Reading a nanobody's interface with SecB

Target, the preprotein translocase subunit SecB from Eubacteriales: MSEQNQSVLSFSHIVFDELSFKRLGFRQPDEQEIKTTIGCTVRSFAANQYGVTLTVQANKPSEYDASVQLTGYCEINDDFPQRDLILRENAAAILYPYARSALSLLTAQPETTPIVLPVVNIHDLAKNAASDNSSVS

Starting nanobody: QVQLQESGGGLVQAGGSLRLSCAASGSTSSIFSMGWYRQAPGKLRELVAAISFGVSTYYADSVKGRFTISRDNAKNTVYLQMNSLKAEDTAVYYCNARTLRGLSIYSYWGQGTQVTVSS

Backbone model:
């Protein structure tokens, strides 16, 4: 007989808040790397209910700026004291593939160096989320 | 369902080393994160180290530079190499695995293995 294993975190929905691409120039035969930054913020709406926002920004020098922002709305069913780590680590695992797909789509066009996001550093996302939105004690 | 089996705990002198192992079996293809938590008597369980997406790692500040987590994907096994052990590291260490199904994350725990660091 299976245990009563409830999920520790469930998203009700994920929305894109921003999908943007701004062309600066056409693809160049150069070696300049695509610069990326990833940010994660957490907002509490009620007990155990959170909004987790992932922002990914990419710049290919002289070619483009691209940005994706998406928010997942979720509930935590786990009463562990390290709730912020569960939010950051686990929510990022769900959200990041959506951001990766969106950035790939935005750069999948002629005269554009395609972007392939690296393996995400979950711990950087988790650390930033805790410091940015833990003003509520 | 995921089953986790820990091994490698025991008694060790301060400054010594231990290596914990956790083998996952069952529906392991959906695991995206494995890690180690610890709980000392009278304290809350705390995250010690985790490995996600196969290569990303996390370490609690209290163990950075002393502990190393690694994973053998072929064996669905994670290891925690614990060096320069201190009395404060004494705890029951629990293996944890997280799986993704749809938009939900599920957590699975081992039974725990005792680590005792003596002076």
């Amino acid at each position: 007989m299976s245990e009563q294993n409830q999920s520790v975190l469930s998203f009700s929905h994920i929305v894109f808040d921003e999908l943007s691409f701004k062309r600066l120039g056409f693809r160049q035969p150069d070696e300049q790397e695509i610069k990326t930054t990833i940010g994660c913020t957490v907002r509490s709406f009620a007990a155990n209910q959170y909004g987790v926002t992932l922002t990914v920004q990419a710049n290919k020098p002289s070619e483009y700026d691209a940005s994706v922002q998406l928010t997942g709305y979720c509930e935590i069913n786990d009463d562990f004291p390290q709730r912020d780590l569960i939010l950051r680590e686990n929510a990022a695992a769900i959200l990041y593939p959506y951001a990766r797909s969106a950035l790939s789509l935005l750069t999948a066009q002629p005269e554009t160096t395609p972007i392939v996001l690296p393996v995400v550093n979950i711990h950087d996302l988790a650390k930033n989320a805790a410091s940015d939105n833990s003003s509520v004690s | 369902q995921v089953q986790l089996q820990e091994s490698g705990g025991g008694l060790v002198q301060a400054g010594g080393s231990l290596r914990l192992s956790c083998a996952a079996s069952g529906s392991t293809s959906s695991i995206f994160s494995m890690g180690w938590y610890r709980q000392a008597p009278g304290k809350l369980r705390e995250l010690v180290a985790a490995i996600s997406f196969g290569v990303s790692t996390y370490y609690a500040d209290s163990v950075k530079g002393r502990f190393t987590i690694s994973r053998d994907n072929a064996k669905n096994t994670v290891y925690l190499q614990m060096n320069s052990l201190k009395a404060e590291d004494t705890a029951v260490y629990y293996c944890n695995a997280r799986t993704l199904r749809g938009l939900s994350i599920y957590s699975y725990w081992g039974q725990g293995t005792q680590v005792t660091v003596s002076s």

The site combines a target strand (V8 to F11), a helical surface (including L85, I86, E89, N90, A93 and I94) and loop residues such as F80 and Q82. Numbering is sequential along each chain, with no antibody scheme applied. All structures and binding effects here are computed, not measured, and may be mistaken. Each trial makes replacements in the parent sequence, the best design so far.

1. Does Y58N+I105V+S107D reduce the binder's hold on the target? Result: Yes, the predicted hold is reduced. In the parent, Y58 in CDR2 meets target H123. In CDR3, I105 makes backbone hydrogen bonds with target V8 and L9, and S107 rests against V8. The variant has no reliable modelled placement, so the responsible replacement is unknown.

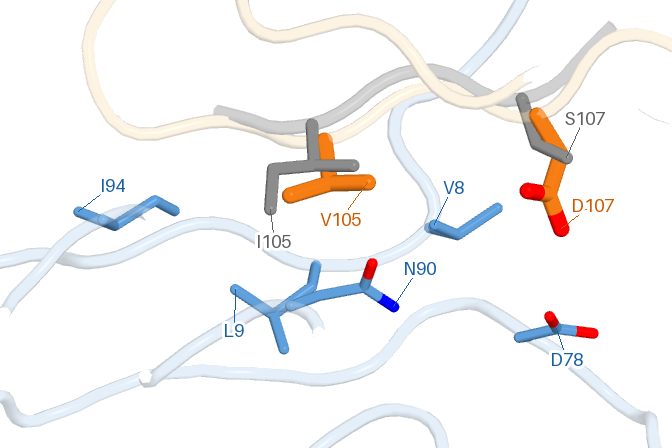
I105V and S107D near target V8, L9 and I94, with old side chains gray, new ones orange and target residues blue. Each close-up shows one of several predicted models, with close polar atoms joined by dashes; the text follows the consensus of the predictions, so the two can differ.

2. How does S107A compare with the parent sequence? Result: It is predicted to bind better and is kept. Serine lay against target V8, while alanine only brushes Q6, V8 and F80. These light contacts hardly explain the gain, though shedding a hydroxyl may suit the nonpolar neighbors.

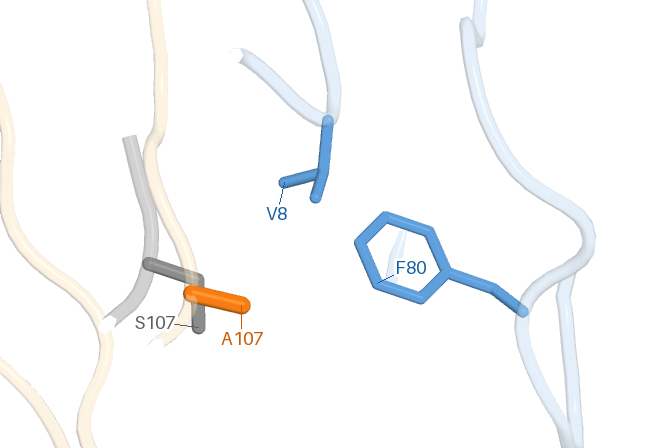
S107A with target V8 and F80.

3. What does L100I+S104K do to the interaction? Result: It tightens the modelled interaction, and both CDR3 replacements are kept. L100 met target I94, and I100 reaches A93 as well. K104 trades serine's hydrogen bond to target S10 for contact with S7 and S10. Broader packing may outweigh that lost bond and binder R98's lost contact with target I86, but neither replacement is tested alone.

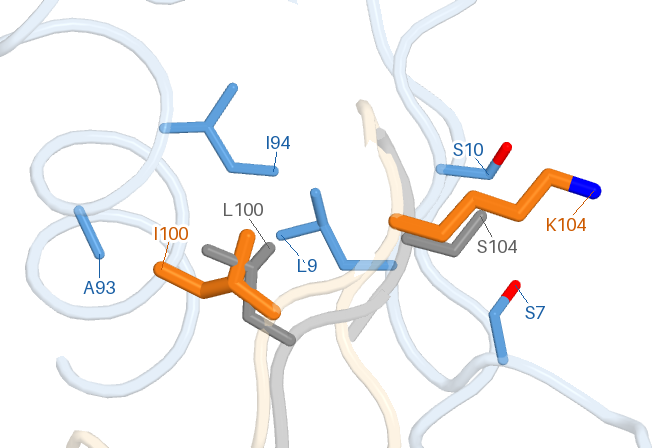
S104K and L100I with target S7, S10, A93 and I94.

4. Does F32Y make the binder less effective? Result: Yes, it is predicted to be less effective. F32 in CDR1 sits against target N90 and A93. Tyrosine keeps A93 and hydrogen-bonds to N90, while binder R98 gains a salt bridge with target E89. These gains leave the decline unexplained; perhaps burying the hydroxyl costs more than its bond repays.

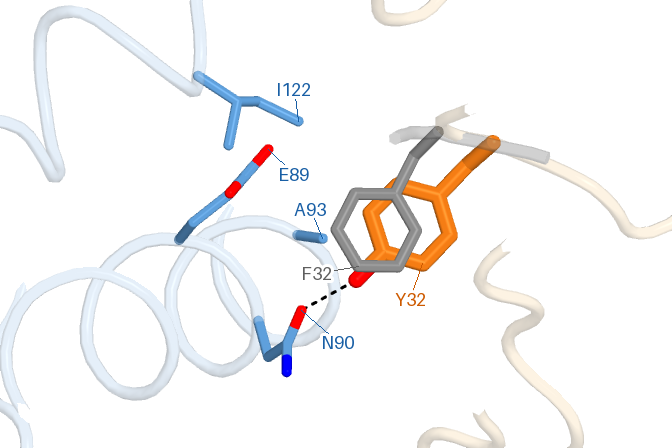
F32Y with target E89, N90 and A93.

5. Does G54R+S56A weaken the binder's grip? Result: Yes, the computed grip is weaker. In CDR2, G54 had no steady contact, and arginine merely grazes target V119. A56 stays against target H123 but loses serine's hydrogen bonds to D124. Either the lost bonds or arginine's bulk could be responsible.

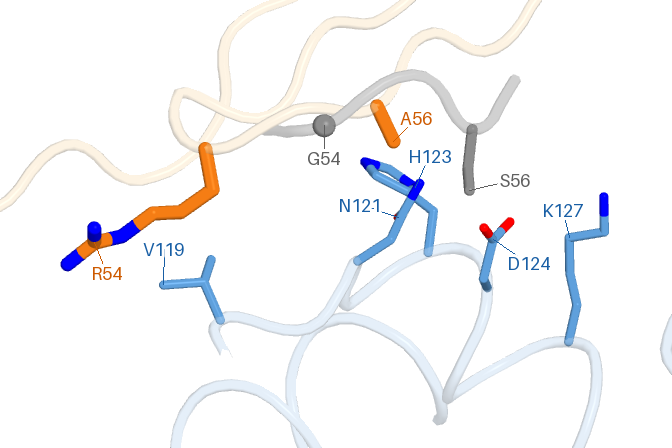
S56A and G54R with target V119, H123 and D124.

6. How does S56F+Y58N fare against the parent sequence? Result: It is expected to bind less well. F56 gives up serine's contacts with target H123 and D124 and finds no lasting partner. Y58, which in this parent hydrogen-bonds to target Q82 and lies against L85, becomes an asparagine that only skims L85. Losing contact at both positions plausibly explains the decline.

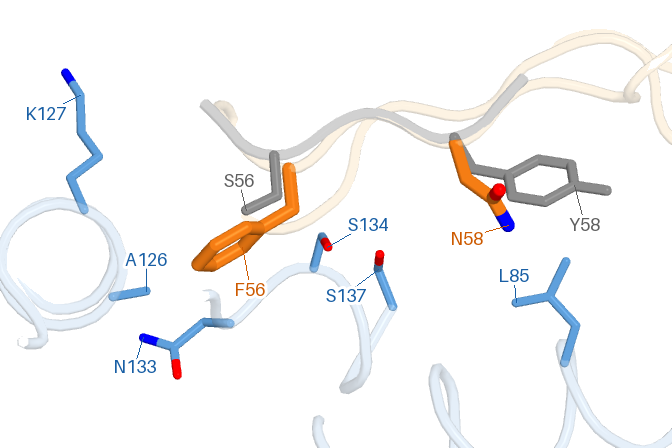
S56F and Y58N near target L85, A126 and K127, with the old binder overlaid on the new pose.

7. What effect does V55G+Y58P+L103V have on the interaction? Result: The predicted interaction tightens, and all three are kept. Position 55 has no steady contact before or after. P58 loses tyrosine's bond to target Q82 and lightly touches L85 and I86. V103 in CDR3 loses target Y98 but retains packing and a backbone bond with F11. Elsewhere, binder E46, L47 and S56 gain contacts with target Q82, L85 and E89, respectively. A reshaped CDR2 may seat the binder better, though no single replacement can be credited.

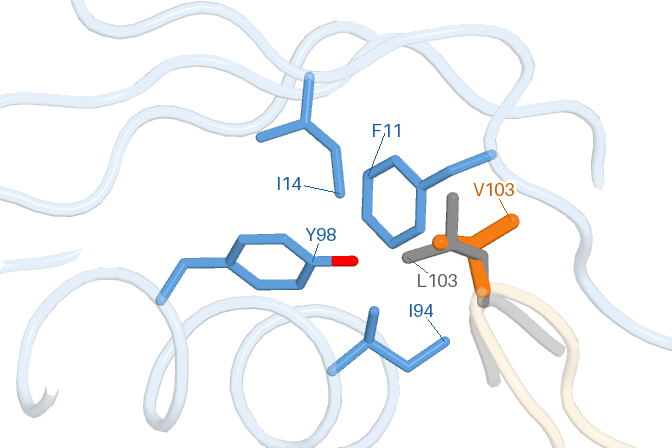
L103V with target F11, I94 and Y98.

8. Does A107S render the binder less effective? Result: Yes, far less effective in the prediction. Serine keeps alanine's contact with target V8 and adds a backbone hydrogen bond to N5. However, binder E46, S56 and R98 lose their hydrogen bonds to target Q82, E89 and N90. As in trial 2, alanine is favored, possibly because it helps the wider interface settle.

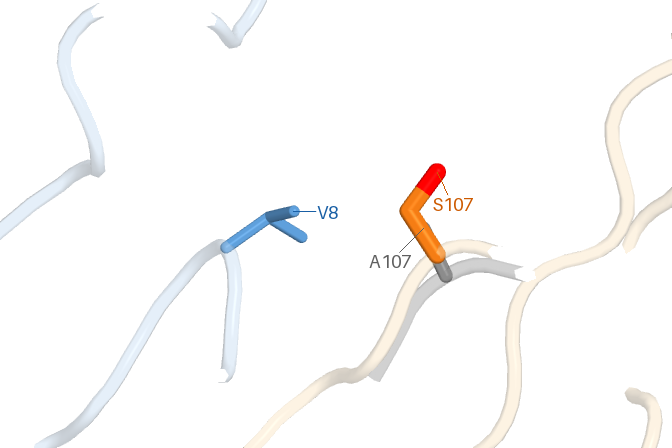
A107S with target V8.

9. Does S56N+R98S lessen the hold on the target? Result: Yes, the modelled hold is greatly reduced. N56 preserves the hydrogen bond to target E89 and adds contact with H123. In CDR3, S98 still bonds to target N90 but loses arginine's salt bridge with D78 and contact with I86. The binder shifts, and its framework loses both hydrogen bonds to target Q82. Losing arginine's reach and charge is a likely cause, though it is not isolated.

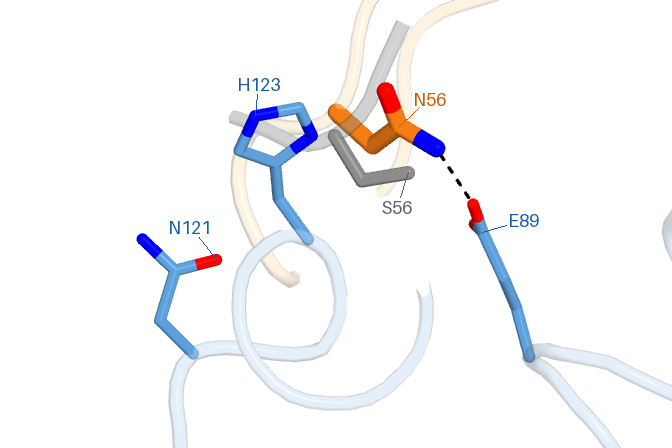
S56N with target E89, N121 and H123.

10. How does I105L+Y108R measure up to the parent sequence? Result: It is predicted to bind far worse. I105 nestled among target V8, L9, N90 and I94, whereas Y108, also in CDR3, only brushed N5. No dependable binding arrangement emerges for the variant. Isoleucine's shape may matter, but the new arginine could also be at fault.

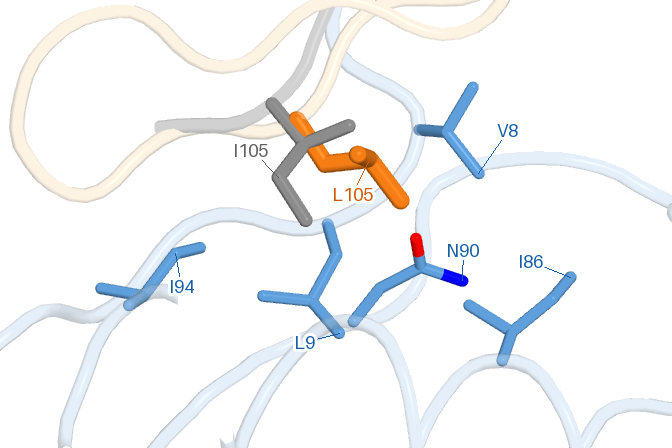
I105L with target V8, L9, N90 and I94.

11. What does S33L+P58N+V103L do to the interaction? Result: It greatly loosens the computed interaction. S33 in CDR1 had no steady partner, and leucine just reaches target N90. N58 keeps proline's faint contact with target L85 but not I86, while L103 preserves valine's contacts with F11. The binder shifts, and framework E46 and L47 lose contacts with target Q82 and L85. This suggests disturbed seating, with no clear culprit.

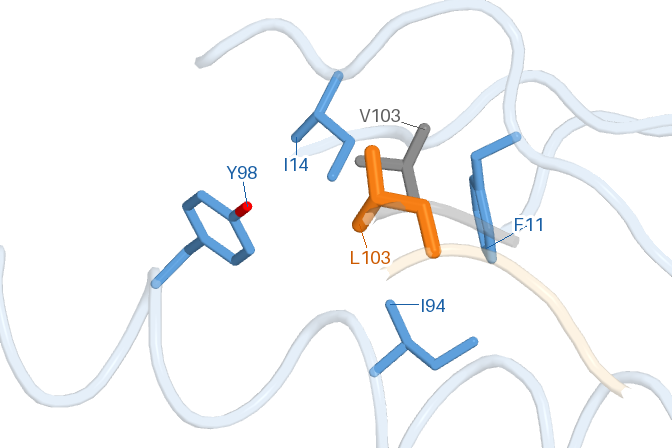
V103L with target F11, I94 and Y98.

12. Is the binder less effective with S56G? Result: No, it is predicted to be about equally effective, and the parent sequence stays. Glycine loses serine's hydrogen bond to target E89 and only grazes E89 and H123. That bond appears dispensable here, perhaps because water can satisfy the same groups.

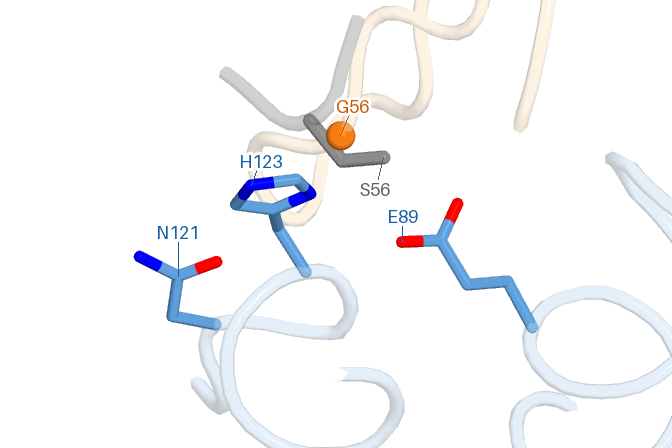
S56G with target E89, N121 and H123.

13. Does A50M+G54Y+I100E reduce the binder's hold? Result: Yes, the expected hold falls sharply. In CDR2, A50 and G54 lightly touched target I86 and N121, while M50 and Y54 press against E89 and I122. E100 keeps target I94 but loses A93. The binder shifts and sheds contacts with target Q82, L85 and I86. Added bulk, or a charge on a nonpolar patch, could be the cause.

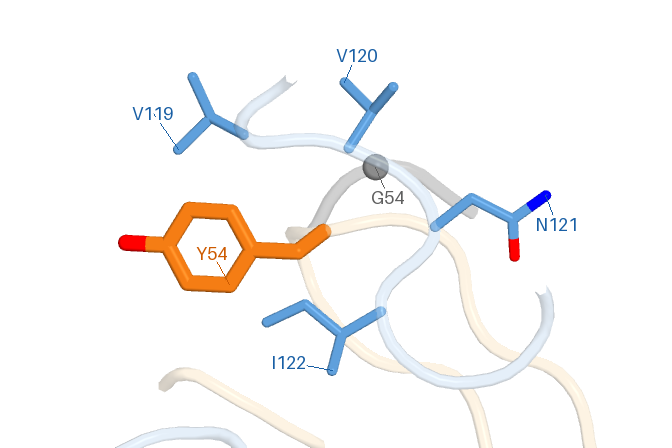
G54Y near target V119, N121 and I122, with the old binder overlaid on the new pose.

14. How does F32L+I105E compare with the parent sequence? Result: Its predicted binding is far poorer. F32 covered target N90 and A93, and I105 joined the target's strand to its helical surface. The variant cannot be placed with confidence. Burying glutamate beside target V8 and I94 would probably be costly, though losing the aromatic ring may contribute.

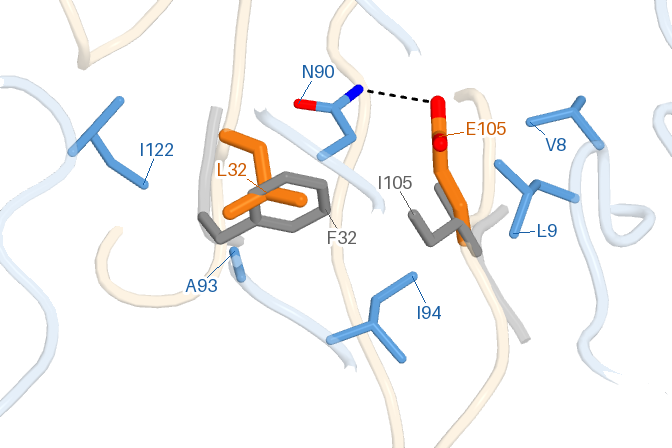
I105E and F32L with target V8, N90, A93 and I94.

15. What becomes of the interaction with S52L+S56F? Result: It loosens greatly in the prediction. Both CDR2 serines hydrogen-bonded to target E89. L52 instead leans on target L85 and E89, and F56 on N121 and H123. Binder F53 and W109 gain contacts, but E46 and L47 lose theirs with target Q82 and L85. Since trial 12 tolerates losing the bond at 56, added bulk or the loss of S52's bond seems the likelier problem.

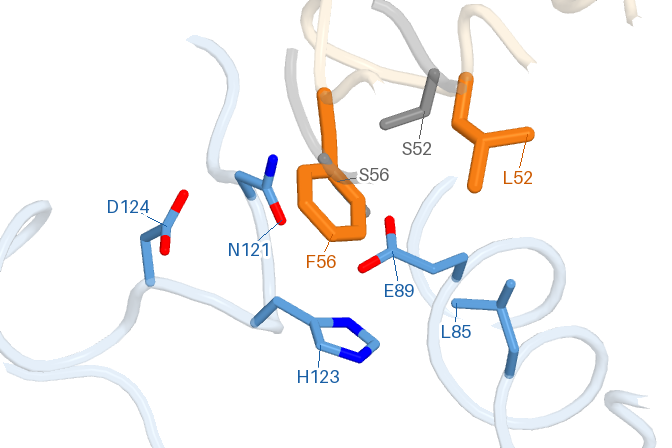
S56F and S52L with target L85, E89, N121 and H123.

The best design comes from trial 7 and carries V55G+Y58P+L100I+L103V+S104K+S107A. It is predicted to bind far better than the starting nanobody, with a confidently modelled interface.

Final sequence: QVQLQESGGGLVQAGGSLRLSCAASGSTSSIFSMGWYRQAPGKLRELVAAISFGGSTPYADSVKGRFTISRDNAKNTVYLQMNSLKAEDTAVYYCNARTIRGVKIYAYWGQGTQVTVSS

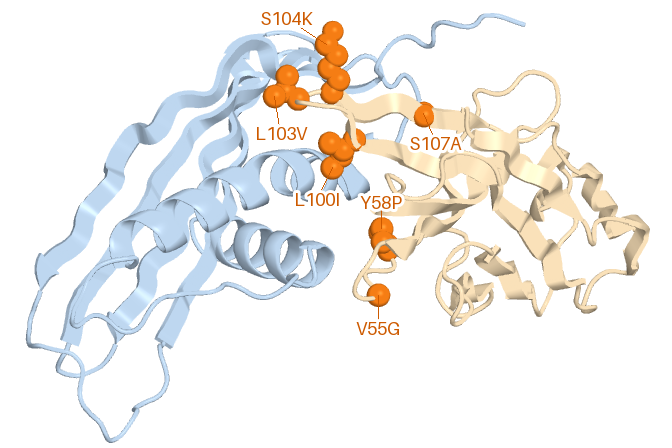
The final complex, with the target pale blue, the binder pale orange and side chains that differ from the start as orange spheres.

The predictions favor a CDR3 that pairs with the target's strand, using the backbones of V103 and I105 to meet target F11, V8 and L9. They favor nonpolar side chains around it: isoleucine at 105 and 100 against target I94, phenylalanine at 32 against A93, and alanine at 107 beside V8. Binder K104 lies along target S7 and S10.

The favored polar contacts are binder R98 with target D78 and N90, S52 with target E89, and framework E46 and L47 with target Q82. Position 56 accepts serine or glycine.

The clearest things to avoid are tyrosine at 32 and serine at 107, each tested alone. Combined replacements also argue, less directly, against changing I105, shortening R98, putting an acid at 100, or adding bulk at 50, 52, 54 or 56. In these models, a new local contact is worth little when the rest of the interface loses its seating.